User: The target is a type II toxin-antitoxin system RelE/ParE family toxin from an unclassified Aquirufa.

Target sequence: MTCYKIHSAPLVYAELNGSVLWYNRQAAQLGGHFLKQISNSIGLISQFPHVTYIRYSPQIRCCIISHFPYMIHYQVDEGKQAIYIIAILHMRRKGSER

Starting nanobody, numbered sequentially along the chain: QVQLVESGGGLVQAGGSLRLSCAASGRTSNLLVMGWFRQAPGKEREFVAAIDLSDGSTYYADSVKGRFTISRDNAKNTVYLQMNSLKPEDTAVYYCAANILPILVTDPNSYAYWGQGTQVTVSS

Predicted structure:
């Protein structure tokens, strides 16, 4: 089974730090559960880059994170078999700049 | 979709050594940190050691520095904890953990994946 290589912009990870800390203040281990669901979704799209139904443009797809109100925004490069994670955003954030 | 399996636990006399292994399987390509925690009866789970899989940086709890060494294999799917000069106070269930970010590496609340644990018992 071919897995696409995952590339992420550094800003994506910086924004996750705040969410993890916030979730941990709500309940023990909730930040870890949040990261687990993100990791599982990244794994899914690395194997099945076109499994998602939500699409903002011909080049940008979204994967909903199970149990959390977040979406992964990503692009697929078929020639390089690569996925570029553009953003991981709370669903109430509307396509705003980071 | 990541599974962690620990091995290498057991009974050892004080002053002895053990080597724990943690094998990661499944969709492991986005893991960036692996580490070890331990929990003695009646106590909270505490940090032991971690390694950043991207650059090899290591982190240790003060109680184990100089005695324990964390390392990884070339494929970055298995991490090892070499435990030397073991003391009765090291007796605990040792848990492997893994994460997608190298943040809060000493905080068990921030790890995405956990193993089932392996018992280490150090007798006098």
């Amino acid at each position: 089974m071919t897995c696409y290589k995952i590339h992420s912009a550094p800003l994506v990870y910086a924004e996750l730090n705040g969410s993890v800390l916030w979730y941990n203040r709500q309940a023990a281990q909730l930040g870890g559960h949040f990261l687990k669901q993100i990791s599982n979704s990244i794994g899914l799209i690395s194997q099945f880059p076109h499994v998602t139904y939500i699409r903002y443009s011909p080049q940008i797809r979204c994967c909903i994170i199970s149990h959390f109100p977040y979406m992964i925004h990503y692009q697929v490069d078929e020639g390089k078999q690569a996925i570029y994670i553009i953003a991981i955003l709370h669903m109430r954030r509307k396509g705003s700049e980071r | 979709q990541v599974q962690l399996v620990e091995s290498g636990g057991g009974l050892v006399q004080a002053g002895g050594s053990l080597r724990l292994s943690c094998a990661a399987s499944g969709r492991t390509s986005n893991l960036l940190v692996m580490g070890w925690f331990r929990q003695a009866p009646g106590k909270e789970r505490e940090f032991v050691a971690a390694i950043d899989l991207s650059d090899g940086s290591t982190y240790y709890a003060d109680s184990v520095k100089g005695r324990f060494t964390i390392s990884r294999d070339n494929a970055k799917n298995t991490v090892y904890l070499q435990m030397n000069s073991l003391k009765p106070e090291d007796t605990a269930v040792y848990y492997c953990a893994a994460n997608i970010l190298p943040i809060l590496v000493t905080d068990p609340n921030s790890y995405a994946y956990w193993g089932q644990g392996t018992q280490v018992t150090v007798s006098s």

Advisor: All structures and effects on binding here come from computation rather than measurement.

User: What does R27→L do in the binder's CDR1?

Advisor: It is predicted to boost binding. Arginine packs against the target's G43 and hydrogen-bonds to Q47, whereas leucine gives up the bond and packs against both. Glycine leaves the helix surface exposed, which may suit a compact nonpolar side chain. This design becomes the template.

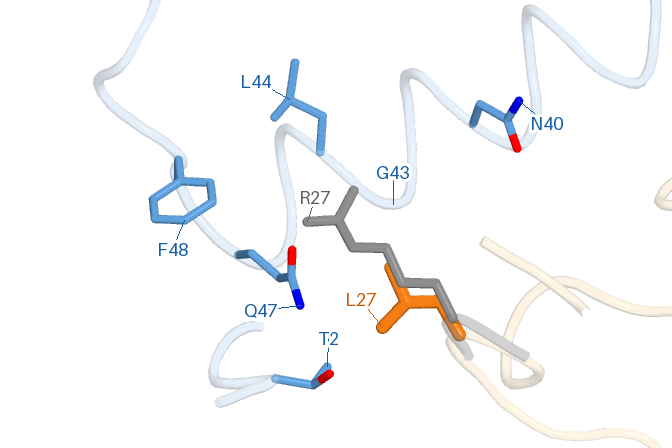
R27→L near the target's G43 and Q47, with the old side chain gray, the new one orange and target residues blue. Only one of the repeated predictions is pictured each time, with dashes for its possible hydrogen bonds; the text counts only contacts that most of the models share.

User: What about S110→Y in CDR3?

Advisor: The variant is far inferior by the score. Serine hydrogen-bonds to the target's N24, and with tyrosine there is no reliable placement of the binder. The ring probably needs more room than this site offers. The template keeps S110.

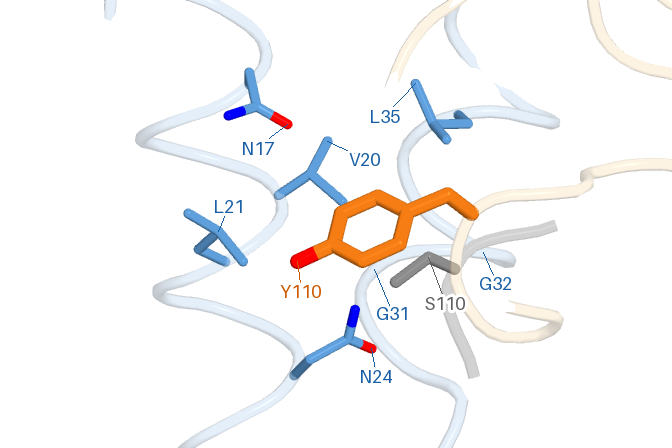
S110→Y with the target's V20, N24, G31 and G32.

User: And N109→Y, next door?

Advisor: That swap is predicted to diminish binding. Tyrosine retains asparagine's packing on the target's A28 and Q29, as well as the main-chain bond to G32, but loses the hydrogen bond to Q29's backbone. A short amide seems better shaped to reach that loop, and N109 stays.

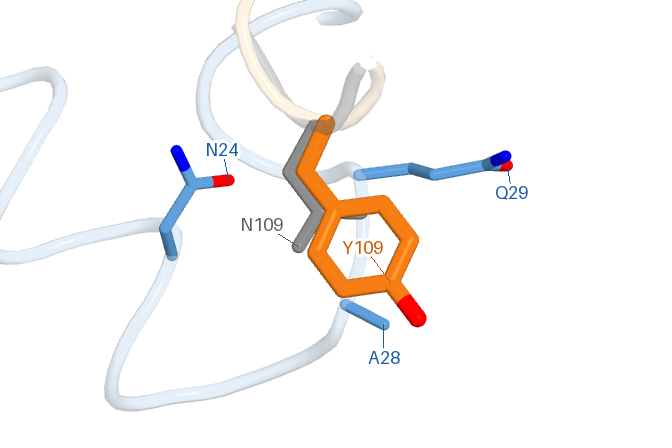
N109→Y beside the target's N24, A28 and Q29.

User: Back in CDR1, how does N30→P fare?

Advisor: It is much inferior by the score and is dropped. In this template's model, asparagine only grazes the target's S39 and I42, yet proline leaves the pose uncertain. Such light contact hardly explains the result. Proline restricts the backbone and lacks its NH, so it may distort CDR1.

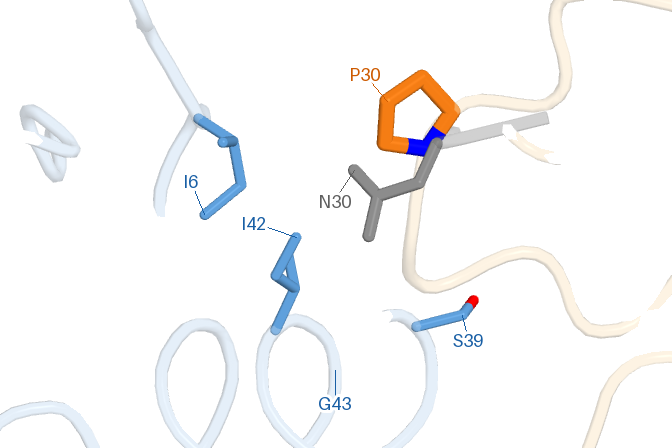
N30→P near the target's S39 and I42.

User: What happens with L104→I in CDR3?

Advisor: Predicted binding diminishes sharply, so leucine stays. It rests against the target's L21, while the isoleucine variant has no dependable pose. The two are equally large, but isoleucine branches right next to the backbone, which could crowd the loop or change its shape.

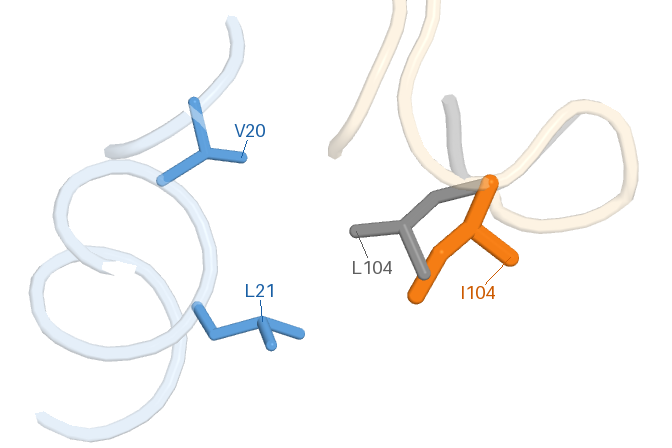
L104→I, overlaid on the template's pose, beside the target's V20 and L21.

User: Suppose the next step is S110→T?

Advisor: By the score, it is far inferior and is discarded. Threonine has a hydroxyl that could in principle replace serine's bond to the target's N24, but no trustworthy complex emerges. Together with the tyrosine result, this suggests that even one extra methyl is too much here.

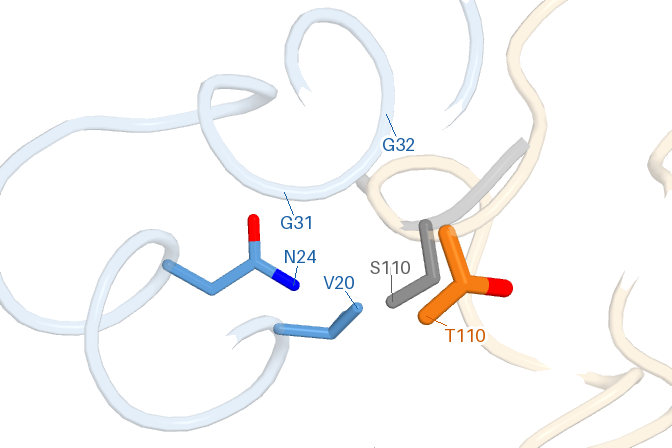
S110→T, overlaid on the template's pose, near the target's N24, G31 and G32.

User: How about A112→Y, also in CDR3?

Advisor: This is predicted to diminish binding greatly. Alanine's methyl sits against L35 and K36 on the target's helix, and with tyrosine the binder's position becomes unclear. The loop probably lies too close to the helix to admit a ring. A112 remains.

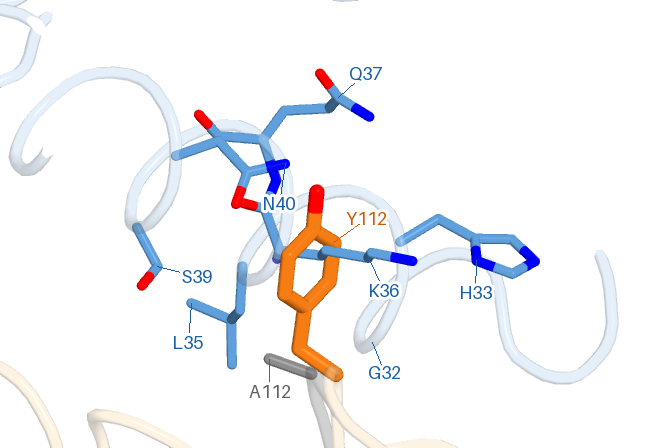
A112→Y, overlaid on the template's pose, by the target's L35 and K36.

User: What if L104→I and N109→S come together?

Advisor: The pair is far inferior by the score, and neither swap is kept. The template's contacts with the target's L21, A28, Q29 and G32 give way to an unresolved pose. L104→I does comparable damage alone, so this step says little about serine at 109.

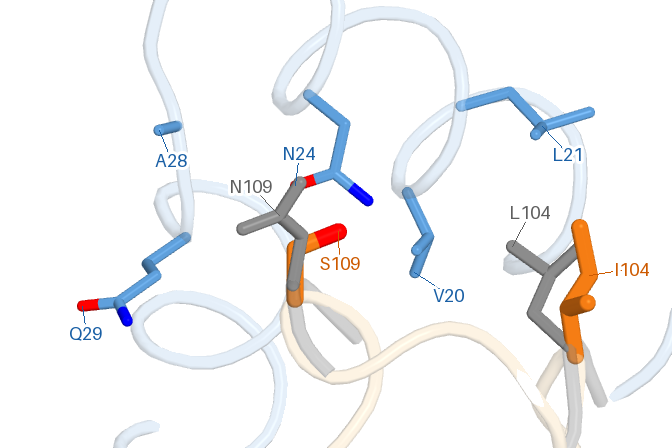
L104→I and N109→S, overlaid on the template's pose, near the target's L21, A28 and Q29.

User: And L27→R with L104→G?

Advisor: Together they are predicted to diminish binding, so the template stands. Arginine packs on the target's G43 without leucine's contact to Q47, and glycine gives up L21. Reversing the first step probably accounts for some of the cost. The drop is milder than with isoleucine at 104, hinting that an awkward shape there matters more than a missing side chain.

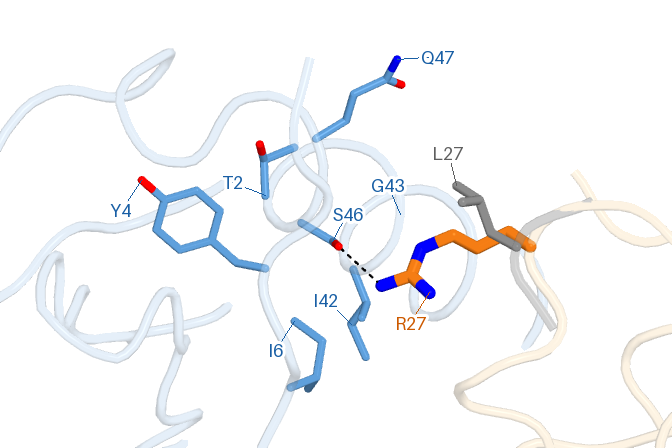
L27→R beside the target's G43 and Q47.

User: What does I103→Q do in CDR3?

Advisor: The result is superior by the score and becomes the template. Isoleucine packs on the target's N17 and V20, whereas glutamine only brushes Y13 and N17. The gains appear elsewhere: the binder's L32 and P102 now meet Y13, and its L104 reaches N17. A flexible polar side chain may let the loop settle more closely against this helix.

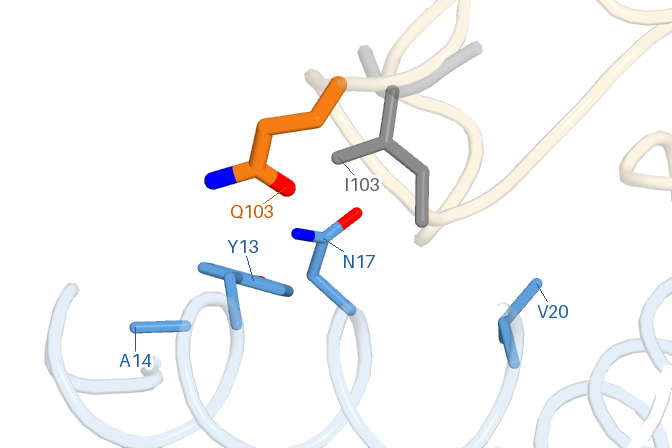
I103→Q among the target's Y13, A14, N17 and V20.

User: What comes of Y111→H plus Y113→S in the same loop?

Advisor: A steep fall in binding is predicted, and both tyrosines stay. Y111 scarcely contacts the target's G32, but Y113 packs on K36 and S39 and hydrogen-bonds to S39 and N40. The variant has no convincing pose. Serine is probably too short to stand in for Y113, though the two swaps cannot be separated.

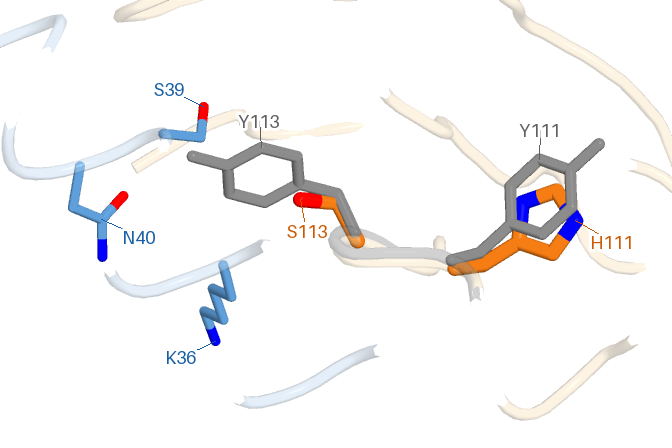
Y111→H and Y113→S, overlaid on the template's pose, with the target's K36, S39 and N40.

User: How does I100→M compare, near the start of CDR3?

Advisor: It is far inferior by the score and is set aside. Isoleucine nestles against the target's L35, I38 and S39, while methionine yields no well-defined complex. Both are hydrophobic, so this patch seems to favor a compact, branched shape over a long, flexible one.

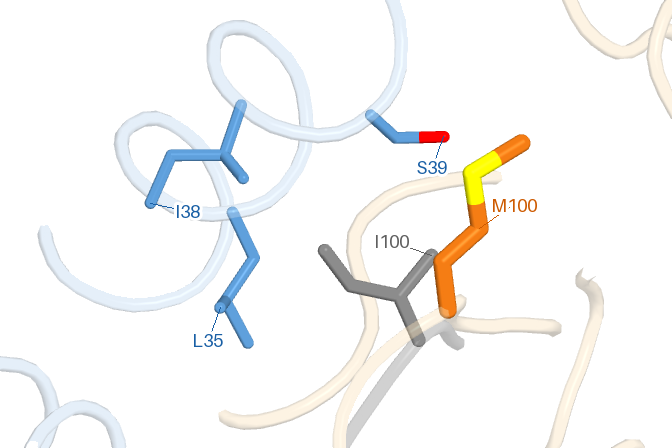
I100→M, overlaid on the template's pose, against the target's L35, I38 and S39.

User: And N109→W?

Advisor: Tryptophan is predicted to diminish binding severely, leaving the template unchanged. Here N109 packs on the target's Q29 and bonds to the backbones of Q29 and G32; with tryptophan, the binder cannot be placed reliably. As with tyrosine, a ring seems a poor substitute for the amide, and the larger ring costs more.

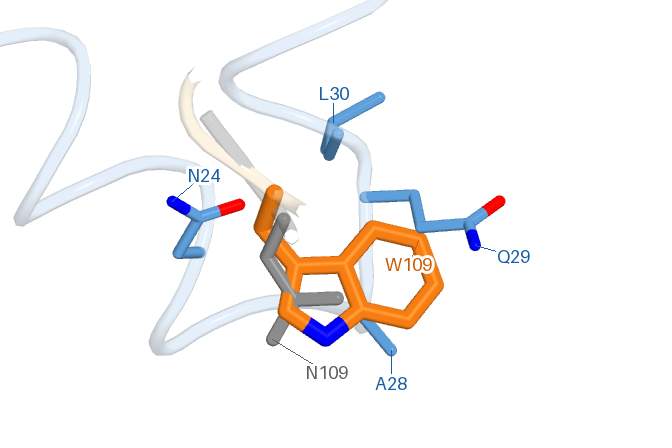
N109→W, overlaid on the template's pose, near the target's N24, A28 and Q29.

User: What about N30→H in CDR1 with D107→S in CDR3?

Advisor: The combination is predicted to boost binding, and both swaps enter the template. In the current model, N30 hydrogen-bonds to the side chain and backbone of the target's S39 and packs on I42. Histidine keeps all of this and adds packing on S39 and I6. D107 only skims the target's N24, and serine makes no lasting contact. A ring that both bonds and packs is a plausible explanation, but neither swap is tested alone.

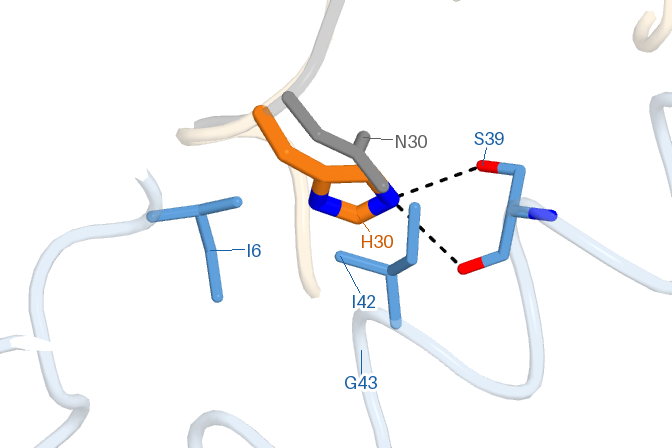
N30→H with the target's I6, S39 and I42.

User: Where does Q103→V lead?

Advisor: To a design far inferior by the score, so glutamine stays. Both side chains pack on the target's N17, but with valine the binder's L101 and L104 lose N17, and its P102 loses Y13. Valine, like the original isoleucine, branches next to the backbone, which may keep the neighboring residues from seating well.

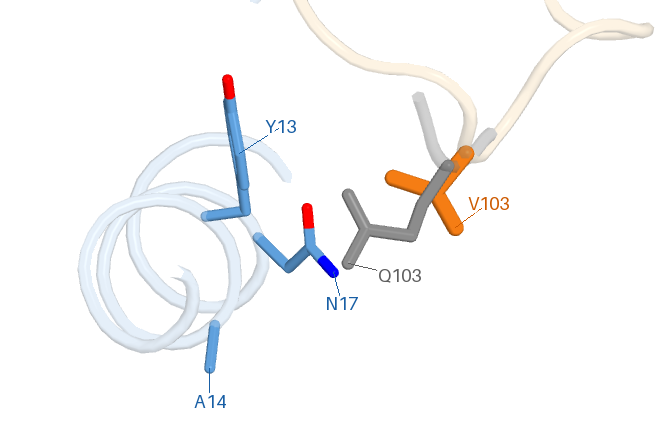
Q103→V near the target's Y13, A14 and N17.

User: And L101→Y, nearby in CDR3?

Advisor: It is predicted to diminish binding and is not kept. Tyrosine preserves leucine's packing on the target's Y13, N17 and L35, adding L16 and a hydrogen bond to N17. However, the binder's L104 loses its contact with N17. The bulkier ring may nudge the loop aside, outweighing what it gains locally.

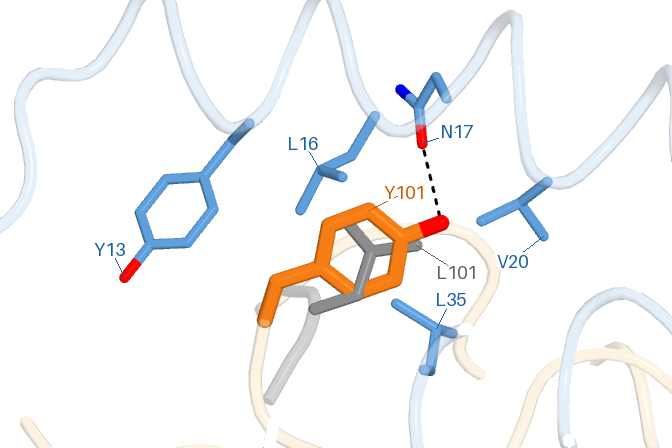
L101→Y among the target's Y13, L16, N17 and L35.

User: Which design is best overall?

Advisor: The template carrying R27→L, N30→H, I103→Q and D107→S. It is far superior to the start by the score, and its interface is predicted with confidence.

Final sequence: QVQLVESGGGLVQAGGSLRLSCAASGLTSHLLVMGWFRQAPGKEREFVAAIDLSDGSTYYADSVKGRFTISRDNAKNTVYLQMNSLKPEDTAVYYCAANILPQLVTSPNSYAYWGQGTQVTVSS

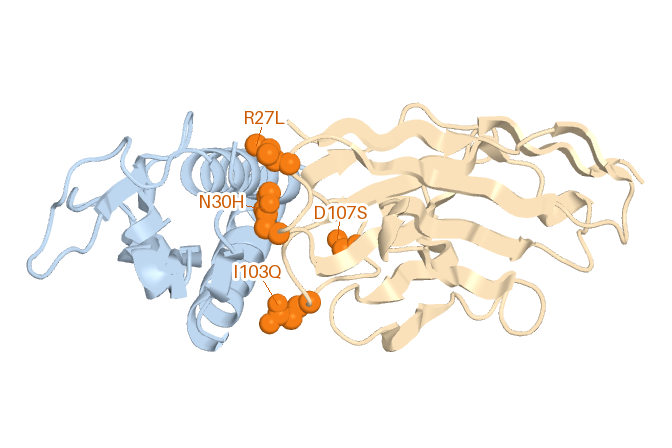
The final complex, with the target pale blue, the binder pale orange and side chains that differ from the start as orange spheres.

User: What does this target want from a binder?

Advisor: The predictions favor a closely fitted CDR3 lying across the target's helices. Its hydrophobic contacts come from I100 on the target's L35, I38 and S39, L101 on Y13, N17 and L35, and L104 on N17, V20 and L21. Between them, flexible, polar Q103 appears to help its neighbors make contact.

Further along, the favored side chains are short: N109 bonds to the target's Q29 backbone, S110 bonds to N24, and A112 fits against L35 and K36. The binder's Y113 supplies both a ring and a hydroxyl at the target's K36, S39 and N40. In CDR1, leucine at 27 suits the target's G43 and Q47, and histidine at 30, favored together with S107, bonds to S39 while reaching I6.

The predictions argue against large rings at binder positions 101, 109, 110 and 112, branching next to the backbone at 103, 104 and 110, methionine at 100 and proline at 30. Even similar side chains can be costly, and extra contacts at one position may not make up for those lost by its neighbors.